# Side-chain replacements in a minibinder against a Rhodobium UspA domain-containing protein

The target is a UspA domain-containing protein from Rhodobium.

Target sequence: MTKTILIPVDISQIDAAKAALRFARQTLNLGEAHCVLLNVMPQIPAYITAELPGELVGQTRDDTANSLSSLAMGEGLRDFKTVVRDGHAGREILDVASKLKPDLILMSSHDPGLADYFLGSVAAYVVRHAHTSVLIVREPAK

Starting binder sequence: MKFKFRIRIKNFSESVKKMMKQLAELMNLEELMKNVPAFVLVPIQHVDGGERKYLVLTYSKKKGLEIYALDSKEELEKFLDEMEKEAKKQQ

Predicted complex (target, then binder):
Amino acid sequence: MTKTILIPVDISQIDAAKAALRFARQTLNLGEAHCVLLNVMPQIPAYITAELPGELVGQTRDDTANSLSSLAMGEGLRDFKTVVRDGHAGREILDVASKLKPDLILMSSHDPGLADYFLGSVAAYVVRHAHTSVLIVREPAK
Amino acid sequence: MKFKFRIRIKNFSESVKKMMKQLAELMNLEELMKNVPAFVLVPIQHVDGGERKYLVLTYSKKKGLEIYALDSKEELEKFLDEMEKEAKKQQ
Repeated sequence: MTKTILIPVDISQIDAAKAALRFARQTLNLGEAHCVLLNVMPQIPAYITAELPGELVGQTRDDTANSLSSLAMGEGLRDFKTVVRDGHAGREILDVASKLKPDLILMSSHDPGLADYFLGSVAAYVVRHAHTSVLIVREPAK
Repeated sequence: MKFKFRIRIKNFSESVKKMMKQLAELMNLEELMKNVPAFVLVPIQHVDGGERKYLVLTYSKKKGLEIYALDSKEELEKFLDEMEKEAKKQQ
């Protein structure tokens, strides 16, 4: 009855993320779905993080979580939670999926120079290794 | 070398029907095509006779909806490699 949808979101491509969620609301049966919005932050080399204040690192994660929450609320999601990880995006997505066991991983592809059905390296990695269905939607170029 | 497989209506039709039913429970394909200017890839999986099978759907305005029934992980890998190769030609 209740579906769980894992939605990896690239904060640097917020318009693609909005389009994917809007598309999913119109097309998927998401009315009572539980959505888990996941961002994977790039792994910062240890020699750089050792020079950063711990408070700045914590604020960055909080800012990311707040951005995901704002996205979810702005797109009208009623039942959601946010997850922030760091590391290799494809591996972290699969790790979360292995524990969450969602019904669907919903990803977006946004690269204006790419072909109609280019997946991108992260999505291709996820498709190759996931035991869960993966839907990749492409944002309109305009 | 292009990947041009289409669904064949044969003994595999029951596996394909099952995977299409799973997809229909998640989404409405007609609405998907109305709202997607680009294509959609969904690797739906099914175990049939001890072998894992995959169903992949792609859509674009140029090519329309294409449905691929893939009989192994090796075929899925080859399909994904061809998609990436084709995408690079258009860059």

Every complex described here is modelled, and every binding outcome is a prediction rather than a measurement.

## Strand 2 and the nearby loops

The first trial makes the binder replacements K4P and A38G, and the predicted verdict is an improved binder. Position 4 holds no lasting contact in either form. Loop residue A38 rests against target D116 and R138, whereas G38 forms a backbone hydrogen bond with R138, perhaps helped by glycine's flexibility. Both replacements enter the running best.

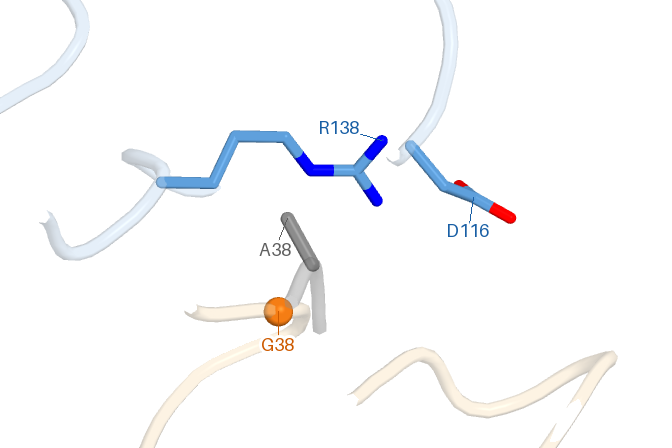
A38G beside target D116 and R138, with the old side chain gray, the new one orange and target residues blue. Here and below, any dashes link polar atoms that lie close in one sampled model; the text counts only contacts that most of the models share.

V36F with F39Y is expected to give a poorer binder than the running best. F36 keeps target F23 but loses V137. On strand 2, binder F39 lies against target L135 and V137, while Y39 only grazes I136 and R138. The lost hydrophobic contact may explain the decline, and neither replacement is kept.

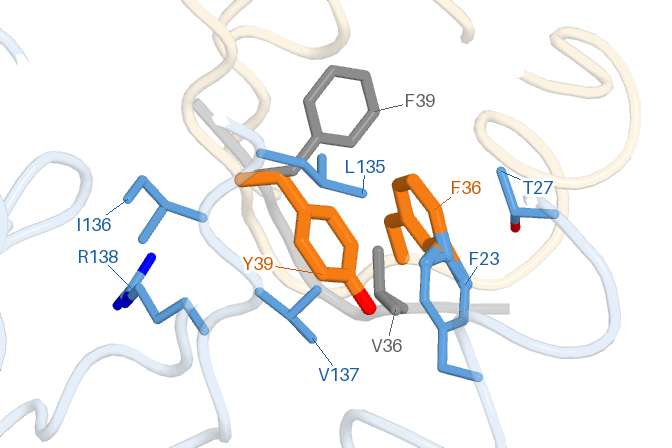
F39Y and V36F with target F23, T27 and L135 to R138.

The N28Y, L41I and P43R variant is predicted to bind less tightly than the running best and is discarded. The replaced positions keep their respective contacts with target T27, L135 and S133. The cost may lie elsewhere, as binder L26 leaves target K3 and L104, and binder M27 leaves target L28.

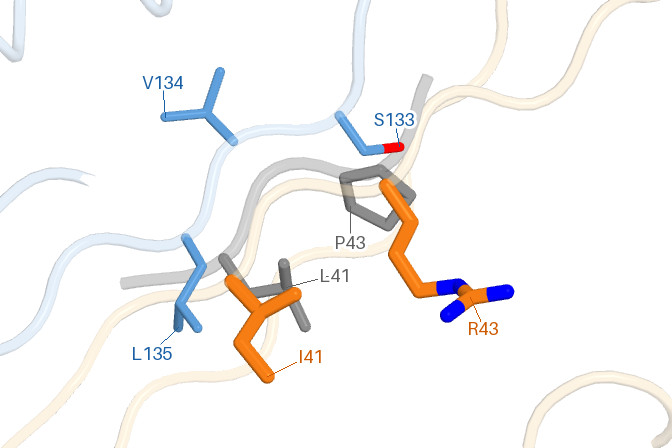
L41I and P43R with target S133, V134 and L135.

For V40I with E86D, the computed verdict is an impaired binder, and both are dropped. I40 retains the backbone bond to target I136 and adds Y117 to its contact with L119, while position 86 stays unengaged. Binder M83 loses target L119, possibly through crowding by the larger isoleucine.

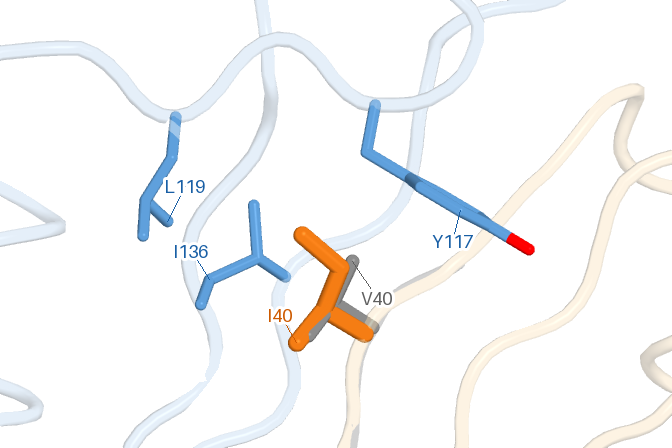
V40I with target Y117, L119 and I136.

P37N with V42I likely makes a poorer binder in the model, so the running best stands. Binder P37 sits against target R138, E139 and P140; N37 instead hydrogen-bonds to the E139 backbone and touches A141. I42 preserves the contacts of valine. Binder S60 and E77 also lose their packing against target D116 and R128, respectively.

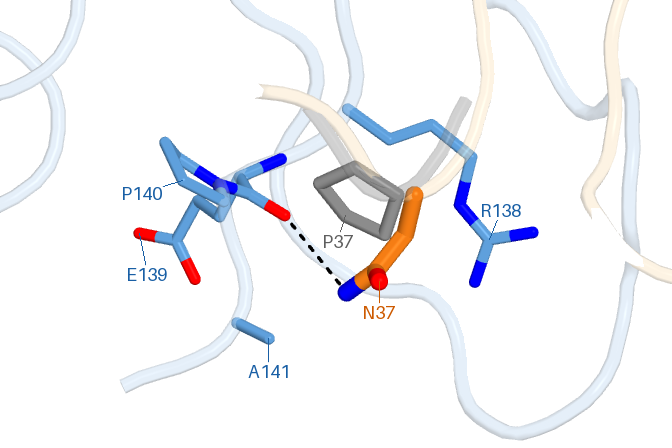
P37N with target R138, E139, P140 and A141.

The F39Y, V42F and P43V variant is predicted to bind more tightly and becomes the running best. The pose shifts: the backbone bond to target R138 now comes from binder Y39, and that to target V134 from V43, suggesting that the strand pairing slides by a residue. Y39 also meets target D116 and Y117, and F42 settles against the hydrophobic target residues L104, V134 and L135. Valine supplies a backbone NH that proline lacks, which may permit this pairing, although no replacement is tested alone. F39Y appeared earlier in a losing variant, so its value may depend on its neighbours.

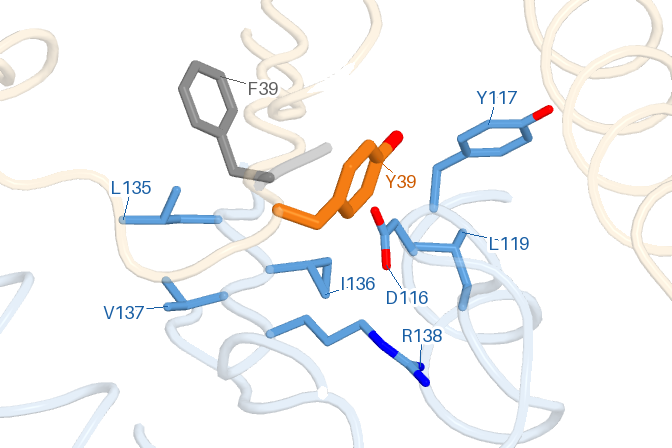
F39Y with target D116, Y117, L119 and L135 to R138.

## The helices and strand 4

For A24L with K63R, the prediction is an equivalent binder, and neither is retained. Position 24 in helix 1 bonds to target N29 through its backbone, which leucine can also do. R63 gives up a faint contact with target Y117, while binder E77 gains a salt bridge to target R128.

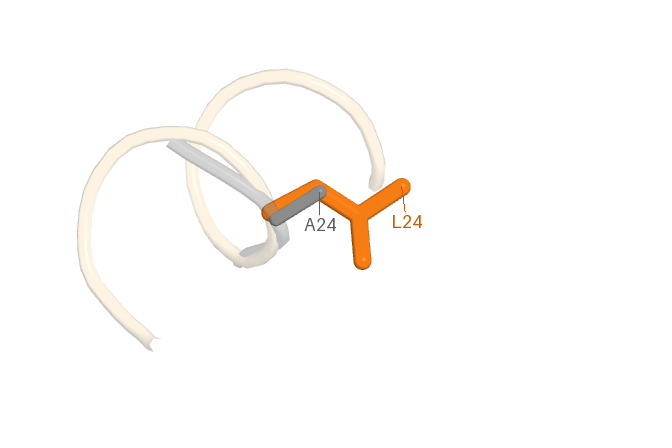
A24L, with no target residue near enough to be drawn.

K63L with D81E is expected to be on par with the running best, which stays unchanged. L63 lies more fully against target Y117. In helix 3, E81 loses the salt bridge to target R128, but binder E77 forms one, a plausible compensation.

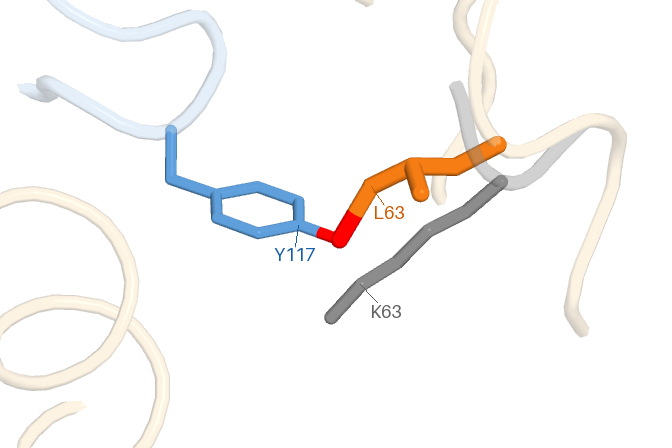
K63L beside target Y117.

The L26M and E77M variant is modelled to bind about as tightly as the running best and is set aside. M26 keeps the backbone bond to target N29 and reaches L104, while M77 leans on target R128. These added contacts bring no evident benefit.

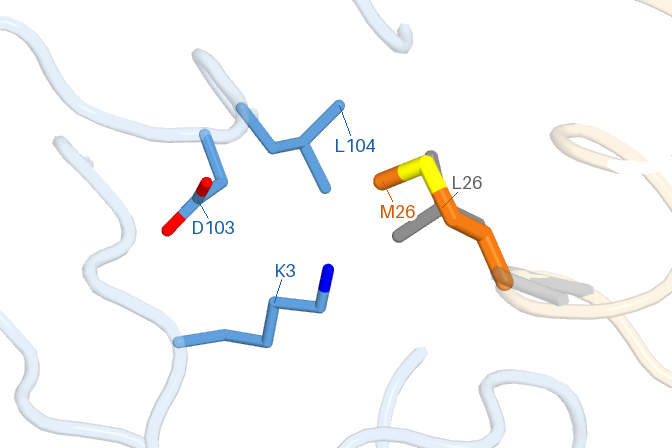
L26M with target K3, D103 and L104.

For R52N, L80E and M83P together, the predicted verdict is a severely impaired binder, and all are rejected. N52 loses target H131, E80 abandons target V127 and R128, and P83 loses target Y117 and L119. The salt bridge from binder D81 also disappears. A charge at a hydrophobic contact and a proline within helix 3 could both contribute.

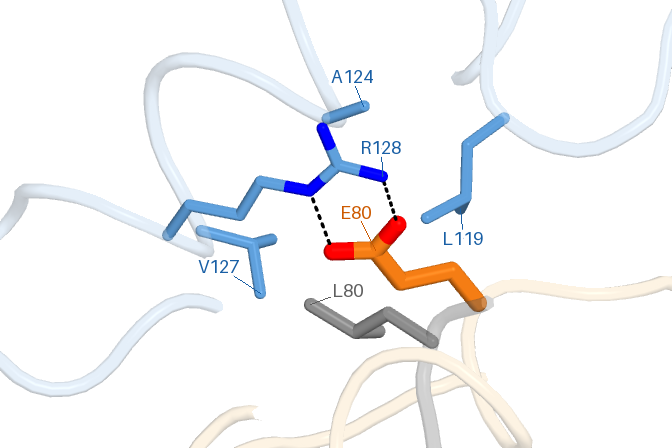
L80E with target L119, A124, V127 and R128.

L80V with A87L is computed to be roughly level with the running best and is not adopted. The shorter V80 keeps target R128 but releases V127, which binder L76 now covers, perhaps making up the difference. L87 holds target F118 but loses Y117.

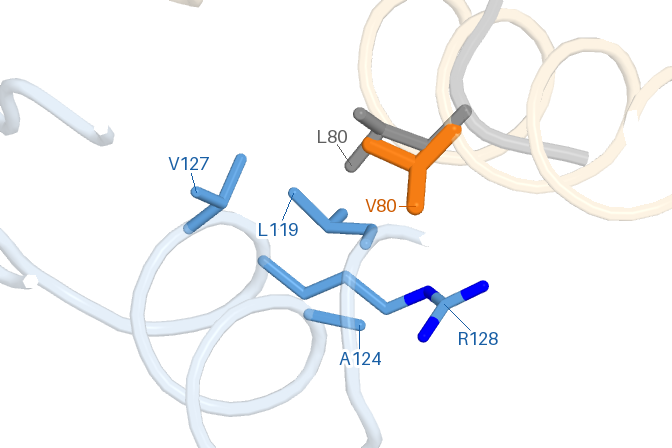
L80V with target L119, A124, V127 and R128.

The A24D, M27R and K73Q variant is predicted to bind less tightly and is dropped. Binder M27 nestles against target L28 and L135, leucines that probably suit a charged arginine poorly, and R27 finds no stable partner. Backbone bonds from binder positions 24, 26 and 28 to target N29 and T27 vanish, although Q73 gains a bond to the backbone of target R128.

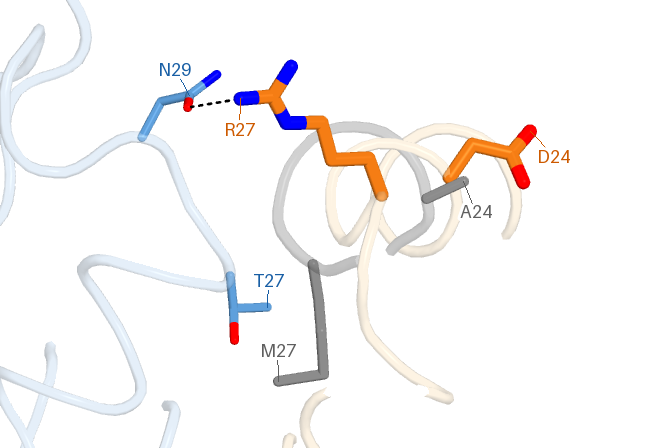
M27R and A24D near target T27 and N29, with the old binder overlaid on the new pose.

For L32P with E86H, the modelled verdict is an impaired binder, leaving the running best in place. H86 still touches target Y117. P32 loses leucine's contact with target F23 and may distort helix 2; binder M33 and V36 take up that ring, while binder M27 loses target L135.

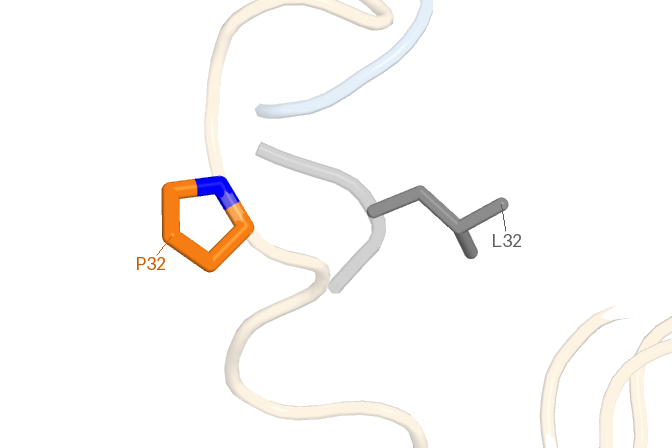
L32P, with the old binder overlaid on the new pose and no target residue near enough to be drawn.

## Strand 2, its preceding loop and helix 3

I44Y with A87Y is expected to match the running best and is not carried forward. Y44, like isoleucine, only brushes target S133. Y87 adds target D116 to Y117 and F118, but binder A24 and M27 lose target N29 and L135, respectively, so gains and losses may cancel.

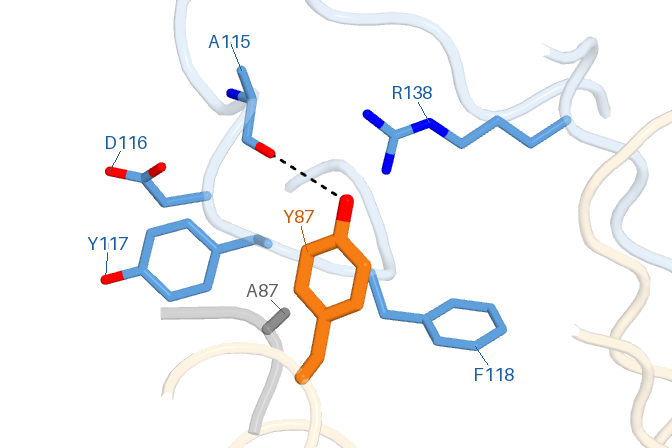
A87Y with target A115 to F118 and R138.

The E25N, V43E and L80H variant is predicted to bind far less tightly and is discarded. In the running best, E25 skims target N29, V43 pairs with target V134, and L80 covers target V127 and R128. The variant cannot be placed reliably on the target, so its contacts are unknown, and harm from polarity at positions 43 and 80 remains a conjecture.

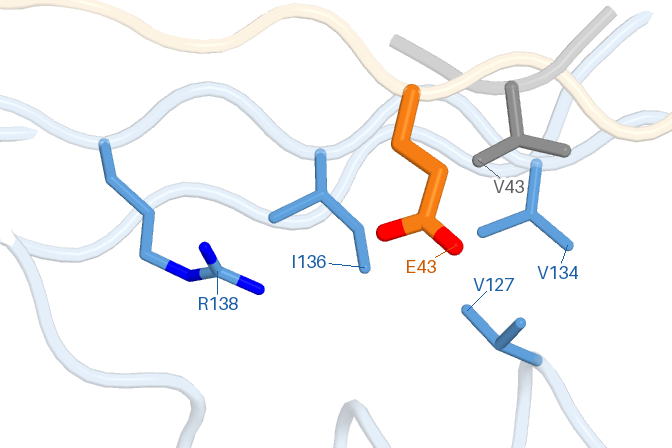
V43E with target V127, V134, I136 and R138.

For V36F with E77D, the predicted verdict is an improved binder, and both join the running best. V36 has no persistent contact, whereas F36 takes over target F23 and V137 from binder P37. D77 turns a marginal contact with target R128 into a salt bridge, and binder K73 bonds to that arginine's backbone. Either replacement may be responsible. V36F belonged to a losing pair before the pose shifted, and the ring may fit better now.

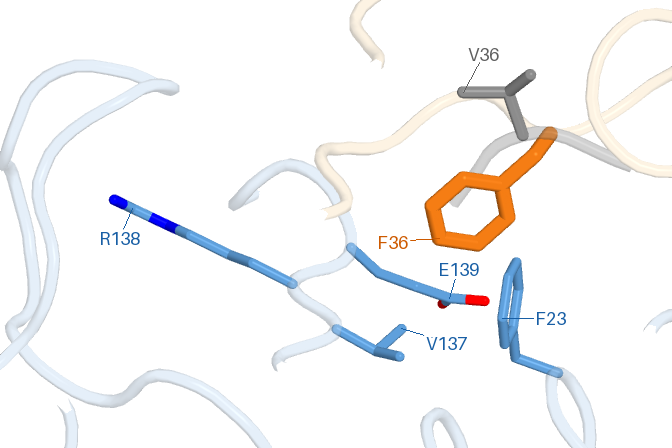
V36F with target F23, V137, R138 and E139.

V43S, L80Q and Q90F are expected to make a far poorer binder than the running best, and none is kept. S43 preserves the backbone bond to target V134. Q80 still contacts target V127 and R128 and adds bonds to the A124 and R128 backbones. F90 only grazes target A115, and binder L41 loses its packing against target I136. These modest changes do not explain so large a decline.

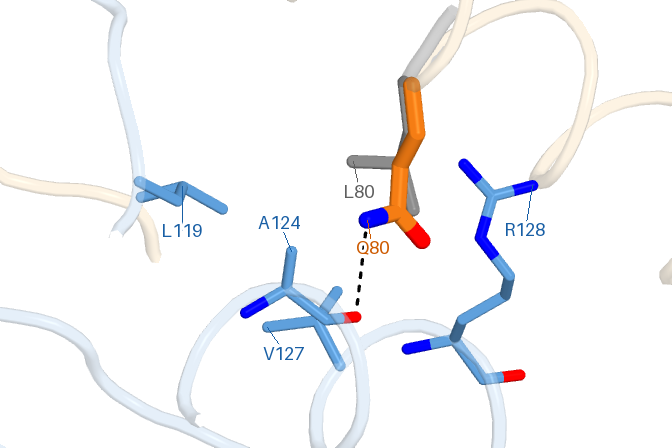
L80Q with target L119, A124, V127 and R128.

## What the target wants from a binder

The best design carries K4P, V36F, A38G, F39Y, V42F, P43V and E77D. It is predicted to bind far better than the starting design, with a confidently modelled interface.

Final binder sequence: MKFPFRIRIKNFSESVKKMMKQLAELMNLEELMKNFPGYVLFVIQHVDGGERKYLVLTYSKKKGLEIYALDSKEELDKFLDEMEKEAKKQQ

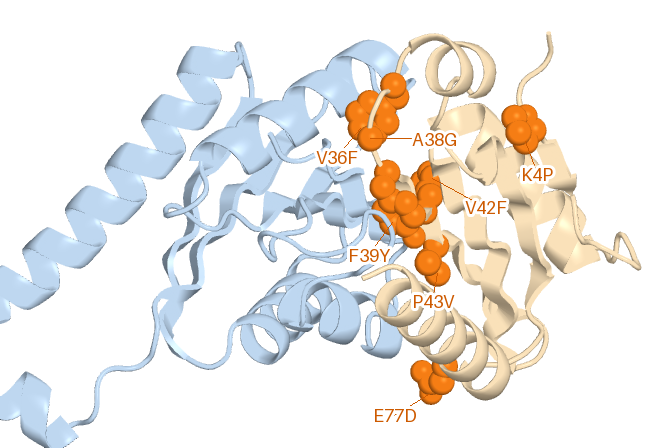
The whole final complex, with the target pale blue, the binder pale orange and side chains that differ from the start as orange spheres.

The predictions favor a binder strand whose backbone pairs with target R138, I136 and V134 through positions 39, 41 and 43, here tyrosine, leucine and valine. Around it they favor large hydrophobic side chains: F42 against target L104 and L135, F36 and L32 against target F23, and M27 against target L28 and L135. On helix 3, they favor an aliphatic residue at position 80 near target V127, with acidic residues at 77 and 81 facing target R128.

Changes to avoid are polar or charged residues at binder positions 43 and 80, arginine at 27, and proline at helical positions 32 and 83, although each was tried only alongside other replacements. Extra bulk at binder positions 24, 44 and 87 comes with no predicted gain.